Substitutions in a minibinder against a Colwellia polyketide cyclase/dehydrase

The target is a polyketide cyclase/dehydrase from Colwellia.

Target sequence: MIYLVRLMITIEVTQKVLAPAEQVNQVLLDHLQLGRFFNAKFKLIKIQNKGELIGGKGAIRQISIGKIVFEEEIISATNEHICYRIVGNWPVSDHQGDIQLTSFDVDNQTTQLDYVIKFNGPKWLPAFLLKFFVASDISKAMKKLAEHFADRHISVENIA

Starting minibinder: SREARRKQLEQQLAIFEAFLVKVNEEQAEAIAALGSAEDEDYLAHPGDIKRAILAYIRRVKKELRDL

This is the structural model for those sequences.
């Protein structure tokens, strides 16, 4: 018996941000303003479900990159974790994004983001191109997010 | 069908064109960081990634014309 396993693309990005996790989480769930970090246009299609964090579970955002338009749903969101998925199978399939936010205990002024995205690309699209550009987009967005807070916040050097 | 194939090709073209925009932005950012146009080797060698993207775009456009 031969098993054919499709290789899922996995992208992992780690970023430290000079802010408490709750502040970072609020920015990440502020879907209409994500264009500050991601090179894309964002619209809010549906707000979160009743009782959820603002921008959290049940929220649906539309993302436009040139002529590429797709939607993402927030599957779950806590102060420590955001999980989201593309609605449908275009431009990629079996997609899931996970952002883990871990606070450093000293003064809670620094957050580590562990960002994992998994998906299957379409057969006609070279996987290395897709992986390269998605990883580049996420890394640049996380750097811009870090710069956003570094410009607005007191350095954590008085902590370490 | 022809209509279904045209839609597939237009979707492919949209993705490759988005990659071309992105690689051009990265190239422009690298040039701005150097602060000089005298680094002509960088400008003359857009990289294997950009060349591959342009080849895919050319192929898809040809298929759309021939459809």
């Amino acid at each position: 018996m031969i098993y054919l396993v499709r290789l899922m693309i996995t992208i992992e990005v780690t970023q430290k941000v000079l802010a408490p996790a709750e502040q970072v989480n609020q920015v990440l769930l502020d879907h209409l303003q994500l264009g500050r970090f991601f090179n894309a246009k964002f619209k809010l299609i549906k707000i979160q479900n009743k009782g959820e964090l603002i921008g959290g579970k049940g929220a649906i955002r539309q993302i436009s990159i040139g002529k590429i338009v797709f939607e993402e749903e927030i599957i779950s969101a806590t102060n420590e974790h955001i999980c989201y998925r593309i609605v449908g199978n275009w431009p990629v399939s079996d997609h899931q994004g996970d952002i883990q936010l871990t606070s450093f205990d000293v003064d809670n002024q620094t957050t580590q983001l562990d960002y994992v995205i998994k998906f299957n690309g379409p057969k006609w699209l070279p996987a290395f191109l897709l992986k390269f550009f998605v990883a580049s987009d996420i890394s640049k967005a996380m750097k811009k997010l870090a710069e956003h807070f570094a410009d607005r916040h007191i350095s954590v050097e008085n902590i370490a | 069908s022809r209509e279904a194939r045209r839609k597939q090709l237009e979707q492919q073209l949209a993705i490759f064109e988005a990659f071309l925009v992105k690689v051009n932005e990265e190239q422009a950012e690298a040039i701005a960081a150097l602060g000089s146009a005298e680094d002509e080797d960088y400008l003359a060698h857009p990289g294997d990634i950009k060349r591959a993207i342009l080849a895919y775009i050319r192929r898809v456009k040809k298929e759309l014309r021939d459809l």

Every structure and binding outcome here is a prediction from a modelled interface, and none is measured.

(1) With E25Q, the complex is predicted to form about as readily as with the starting design. E25, on the binder's first helix, hydrogen bonds to N39 in a target loop, and glutamine keeps that bond. The contact apparently has no need of a negative charge. The starting design remains the running best.

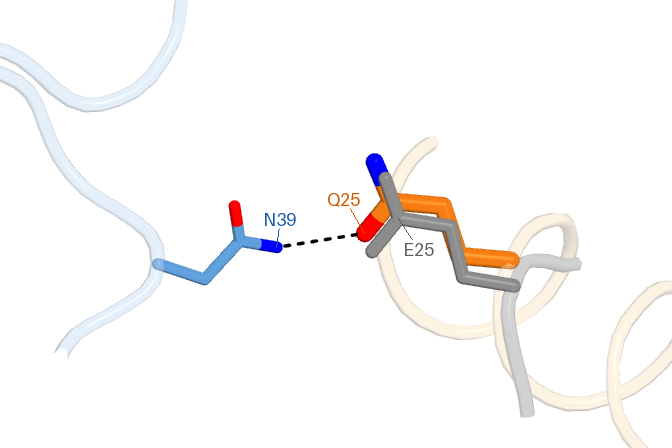
E25Q beside target N39, with the old side chain in gray, the new one in orange and the target in blue. Dashes in these pictures mark polar contacts in a single prediction; the text follows the consensus of the predictions, so the two can differ.

(2) The A18V variant is predicted to bind better. Alanine at this first-helix position only grazes target I65 and I68, whereas valine packs against both. Its two extra methyl groups probably fill space beside these isoleucines and bury more nonpolar surface. A18V joins the running best.

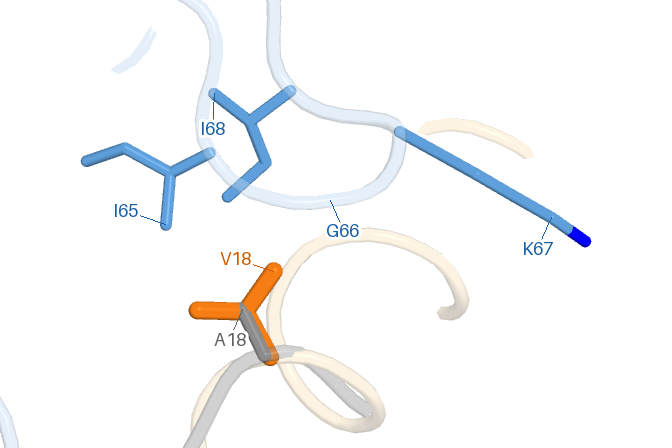
A18V with target I65, G66, K67 and I68.

(3) As a variant of the running best, K22V is a weaker predicted binder. The binder's lysine does two jobs: its hydrocarbon stem lies against target F133, and its charged tip pairs with target D137. Valine keeps only the first, and binder F19 also loses contact with target L129. The missing salt bridge is a likely cost, and K22 stays.

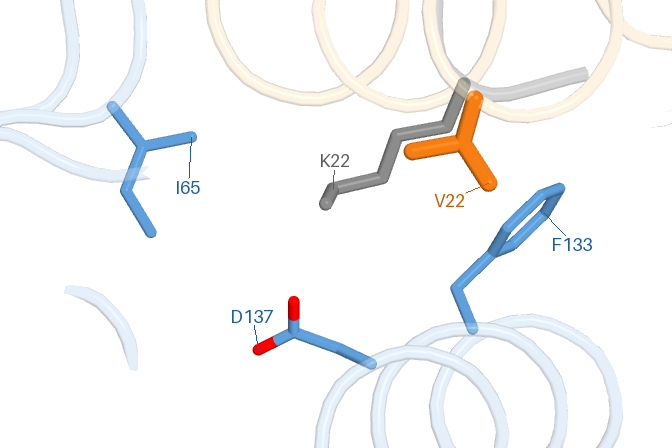
K22V with target I65, F133 and D137.

(4) Introducing F19N sharply decreases predicted affinity. From the binder's first helix, F19 sits against a hydrophobic cluster of target L125, L129, L130 and F133. The variant cannot be placed reliably on the target, so its contacts are unknown, but a small polar amide is presumably a poor partner for that cluster. F19 is retained.

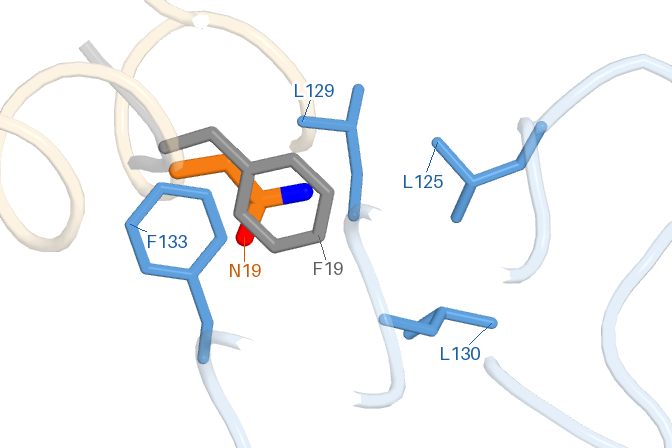
F19N laid onto the earlier design's pose, with target L125, L129, L130 and F133.

(5) With I15V+E26L, the complex is expected to form more readily. V15 keeps isoleucine's contacts with target I68, W90, W124 and L125. At binder position 26, leucine gives up a hydrogen bond to target S136 and a salt bridge to K140, and rests against target F132 instead. Covering that ring may be worth more than the polar pairings, though neither substitution is tested alone. Both are carried forward.

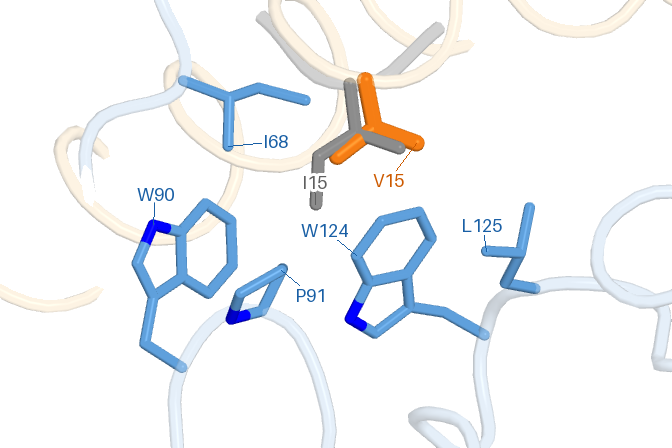
I15V among target I68, W90, P91, W124 and L125.

(6) For the Y56N variant, modelled binding is better. Tyrosine on the binder's second helix lies against target P126 and L129, while asparagine only brushes target W124 and P126. There is less packing than before, so the contacts do not explain the gain. Y56N enters the running best.

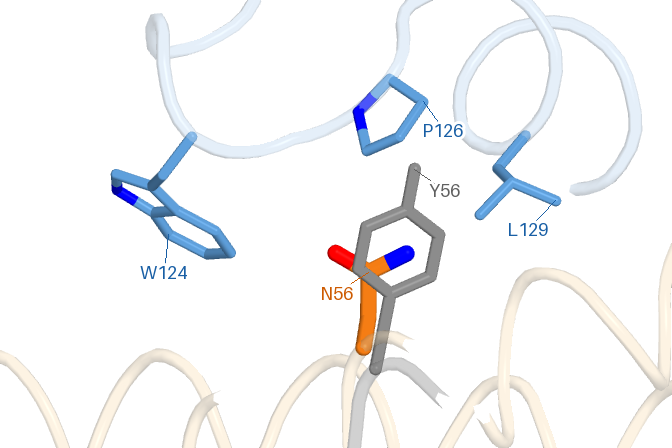
Y56N with target W124, P126 and L129.

(7) Compared with the running best, P46V is predicted to be a stronger binder. The proline makes no lasting contact with the target, and valine just reaches target F132. That light touch may help, as may restoring a backbone NH and relaxing proline's constraint on the binder's second helix. V46 is kept.

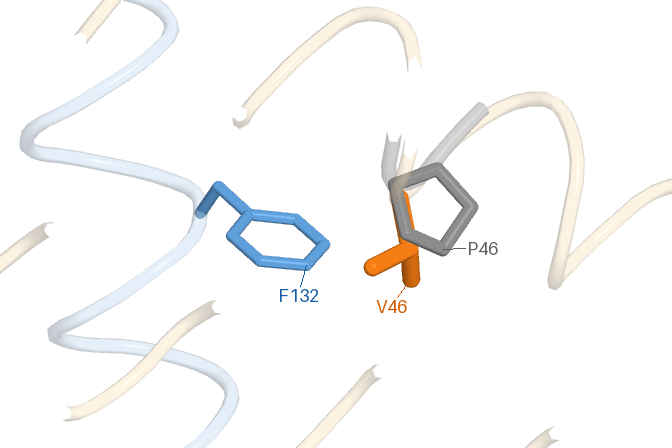
P46V beside target F132.

(8) Introducing F16L lowers computed affinity. The binder's phenylalanine spans W124, L125 and P126 in a target loop, but leucine reaches only W124. Its neighbors suffer too: binder V15 loses target W90 and L125, and binder F19 loses target L129. The broad ring seems to help seat this whole stretch of helix, and F16 stays.

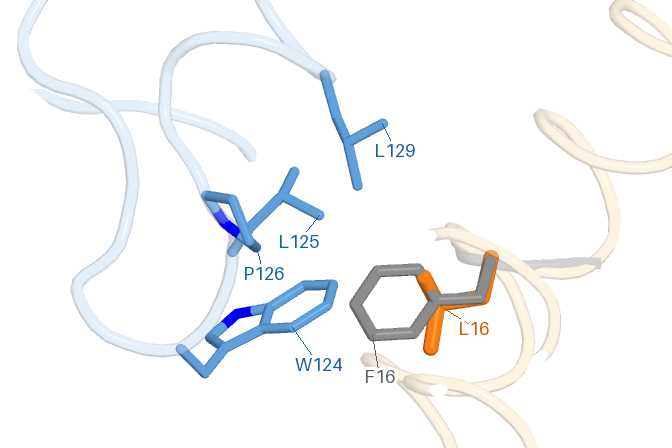
F16L with target W124, L125, P126 and L129.

(9) With V23W+H45Y, the complex is predicted to form far less readily. Binder position 23 still contacts target F133, and position 45 still contacts target F132, so the partners alone do not account for the drop. Larger side chains may crowd these adjacent rings on the target helix, but the blame cannot be assigned to either substitution. Neither is kept.

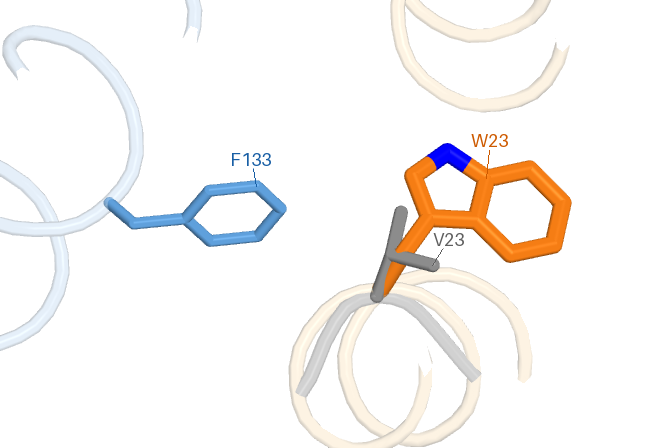
V23W beside target F133.

(10) The F16Y+F19Y variant is expected to bind worse. Binder Y16 gains a hydrogen bond to the backbone of target W124 and still packs against W124 and L125, but loses P126. Binder Y19 keeps target L125, L130 and F133 but loses L129, and binder V15 loses target L125. One or both hydroxyls may be awkward to bury on this nonpolar surface. Both phenylalanines remain.

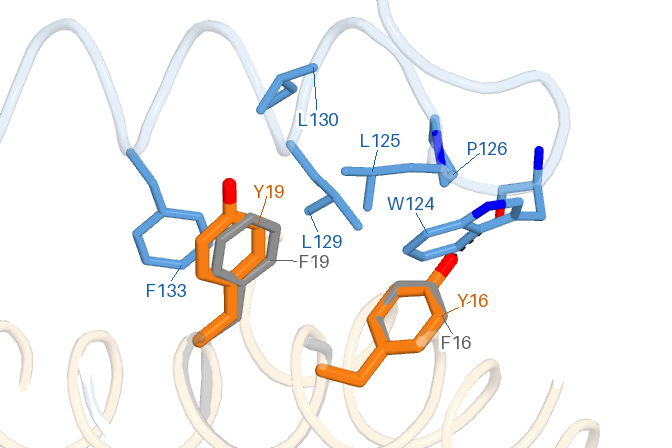
F16Y+F19Y with target W124, L125, P126, L129, L130 and F133.

(11) As a variant of the running best, Y42R is predicted to be about equally effective. The tyrosine, on the binder's second helix, only skims target F132, and arginine finds no steady partner on the target. There seems to be little to lose at this peripheral position. The running best keeps Y42.

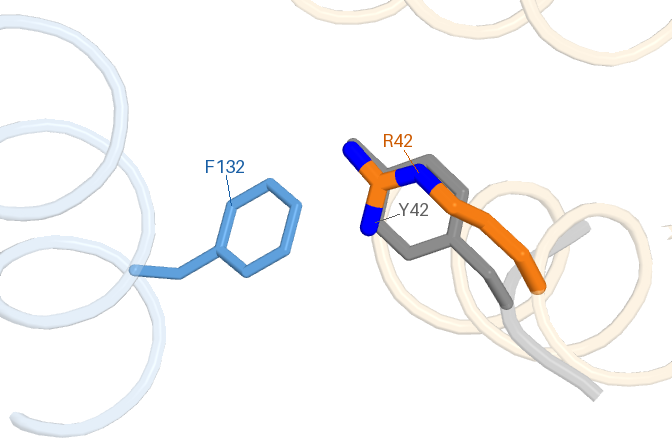
Y42R with target F132.

(12) Introducing F19M leaves predicted affinity essentially unchanged. Methionine reaches the same target residues as phenylalanine: L125, L129, L130 and F133. Set beside the asparagine and tyrosine variants, this suggests that binder position 19 needs nonpolar bulk, which does not have to be aromatic. With no gain, F19 stays.

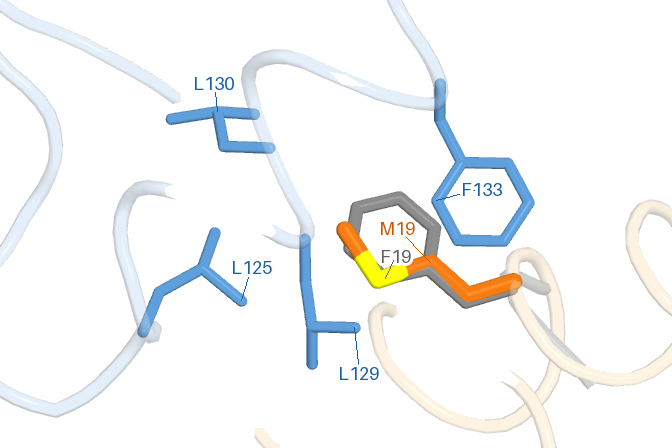
F19M among target L125, L129, L130 and F133.

(13) With Q12L, the modelled complex forms far less readily. Leucine lies against target W124, as glutamine does, but binder V15 and F16 both lose their contacts with that tryptophan. The branched side chain may disturb how the ring meets the first helix, so extra hydrophobicity beside an aromatic residue is no guarantee of a better fit. Q12 is retained.

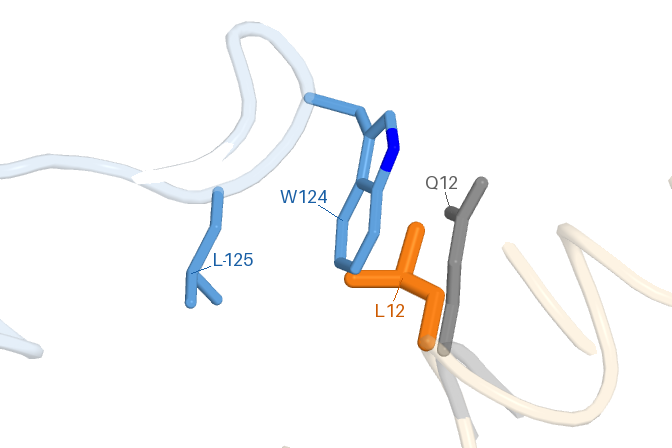
Q12L with target W124 and L125.

(14) For the V15S variant, predicted binding is far worse. Valine touches target I68, W90, W124 and L125, and serine holds on to W124 alone. Binder Q11 also loses target W90, while binder F19 loses target L129 and L130. Since isoleucine and valine both reach all these partners at position 15, serine is probably too small and polar for the site. V15 stays.

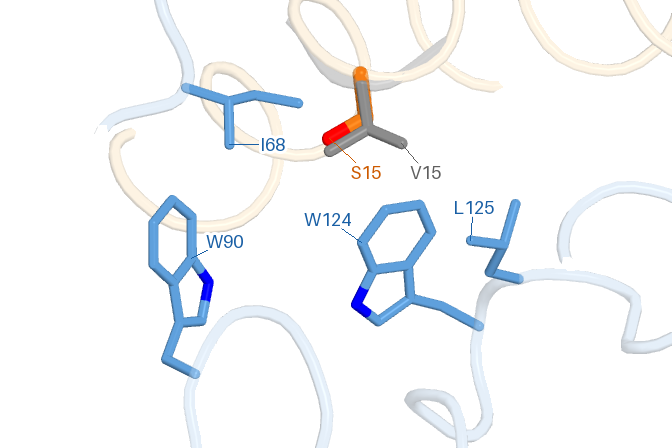
V15S among target I68, W90, W124 and L125.

(15) Set against the running best, D41R+I53V is a stronger predicted binder. Both substitutions lie on the binder's second helix. Position 41 has no persistent target contact before or after, and V53 keeps isoleucine's packing against target L129 and F133. The contacts leave the gain unexplained, and any effect of reversing the charge cannot be separated from that of trimming the isoleucine. Both are carried forward.

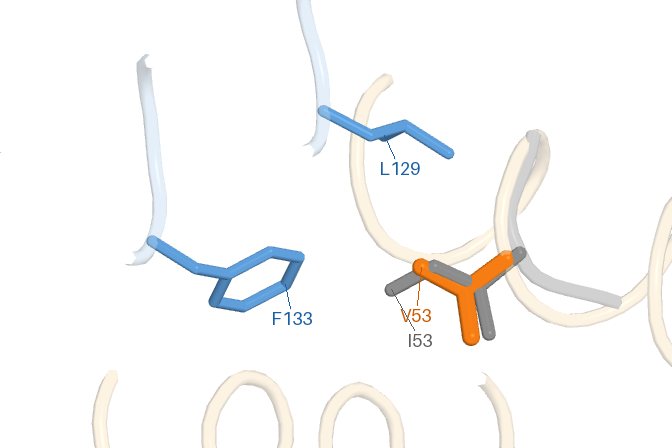
I53V with target L129 and F133.

(16) Introducing Q11L leaves computed affinity about the same. Either side chain at this first-helix position rests against target W90, which suggests that the amide is not essential. Binder V18 loses its contact with target I68, with no evident net cost. The running best keeps Q11.

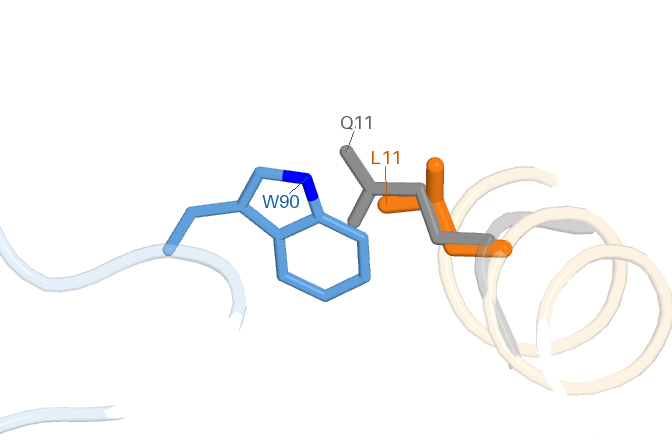
Q11L beside target W90.

The best design overall is variant 15, which carries I15V+A18V+E26L+D41R+P46V+I53V+Y56N. It is predicted to bind far better than the starting design, through a confidently modelled interface.

Final sequence: SREARRKQLEQQLAVFEVFLVKVNELQAEAIAALGSAEDERYLAHVGDIKRAVLANIRRVKKELRDL

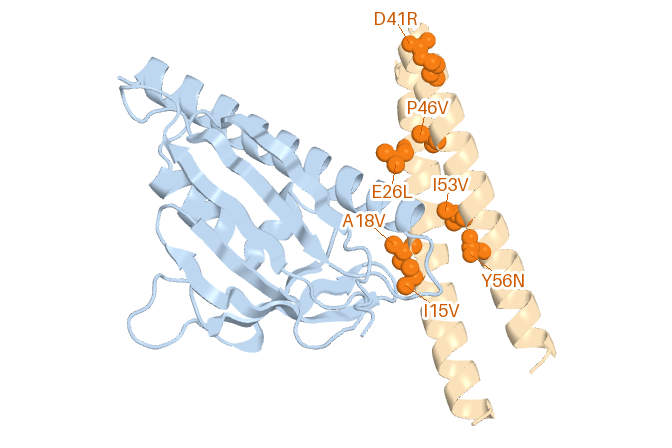
The final complex, with the target pale blue, the binder pale orange and side chains that differ from the start as orange spheres.

So what does this target want from a binder? The predictions favor a closely fitted nonpolar face on the first helix. That means a branched aliphatic residue at 15 against target I68, W90, W124 and L125, phenylalanine at 16 along the target's W124 loop, and valine at 18 against target I65 and I68. At 19, either phenylalanine or methionine suits the target's leucines and F133.

Around that core, the favored design covers target F132 and F133 with binder V23, L26, H45, I49 and V53. It keeps Q12 beside target W124, and pairs binder K22 and E29 with target D137 and K140, respectively. The predictions also prefer valine at binder position 46 and asparagine at 56, for less clear reasons, and tolerate the substitutions tried at 11, 25 and 42.

They argue against small polar residues at binder positions 15 and 19, leucine at 12 or 16, and giving up the salt bridge at 22. They also disfavor tyrosines at 16 and 19 together, and enlarging 23 and 45 together beside the target's phenylalanines.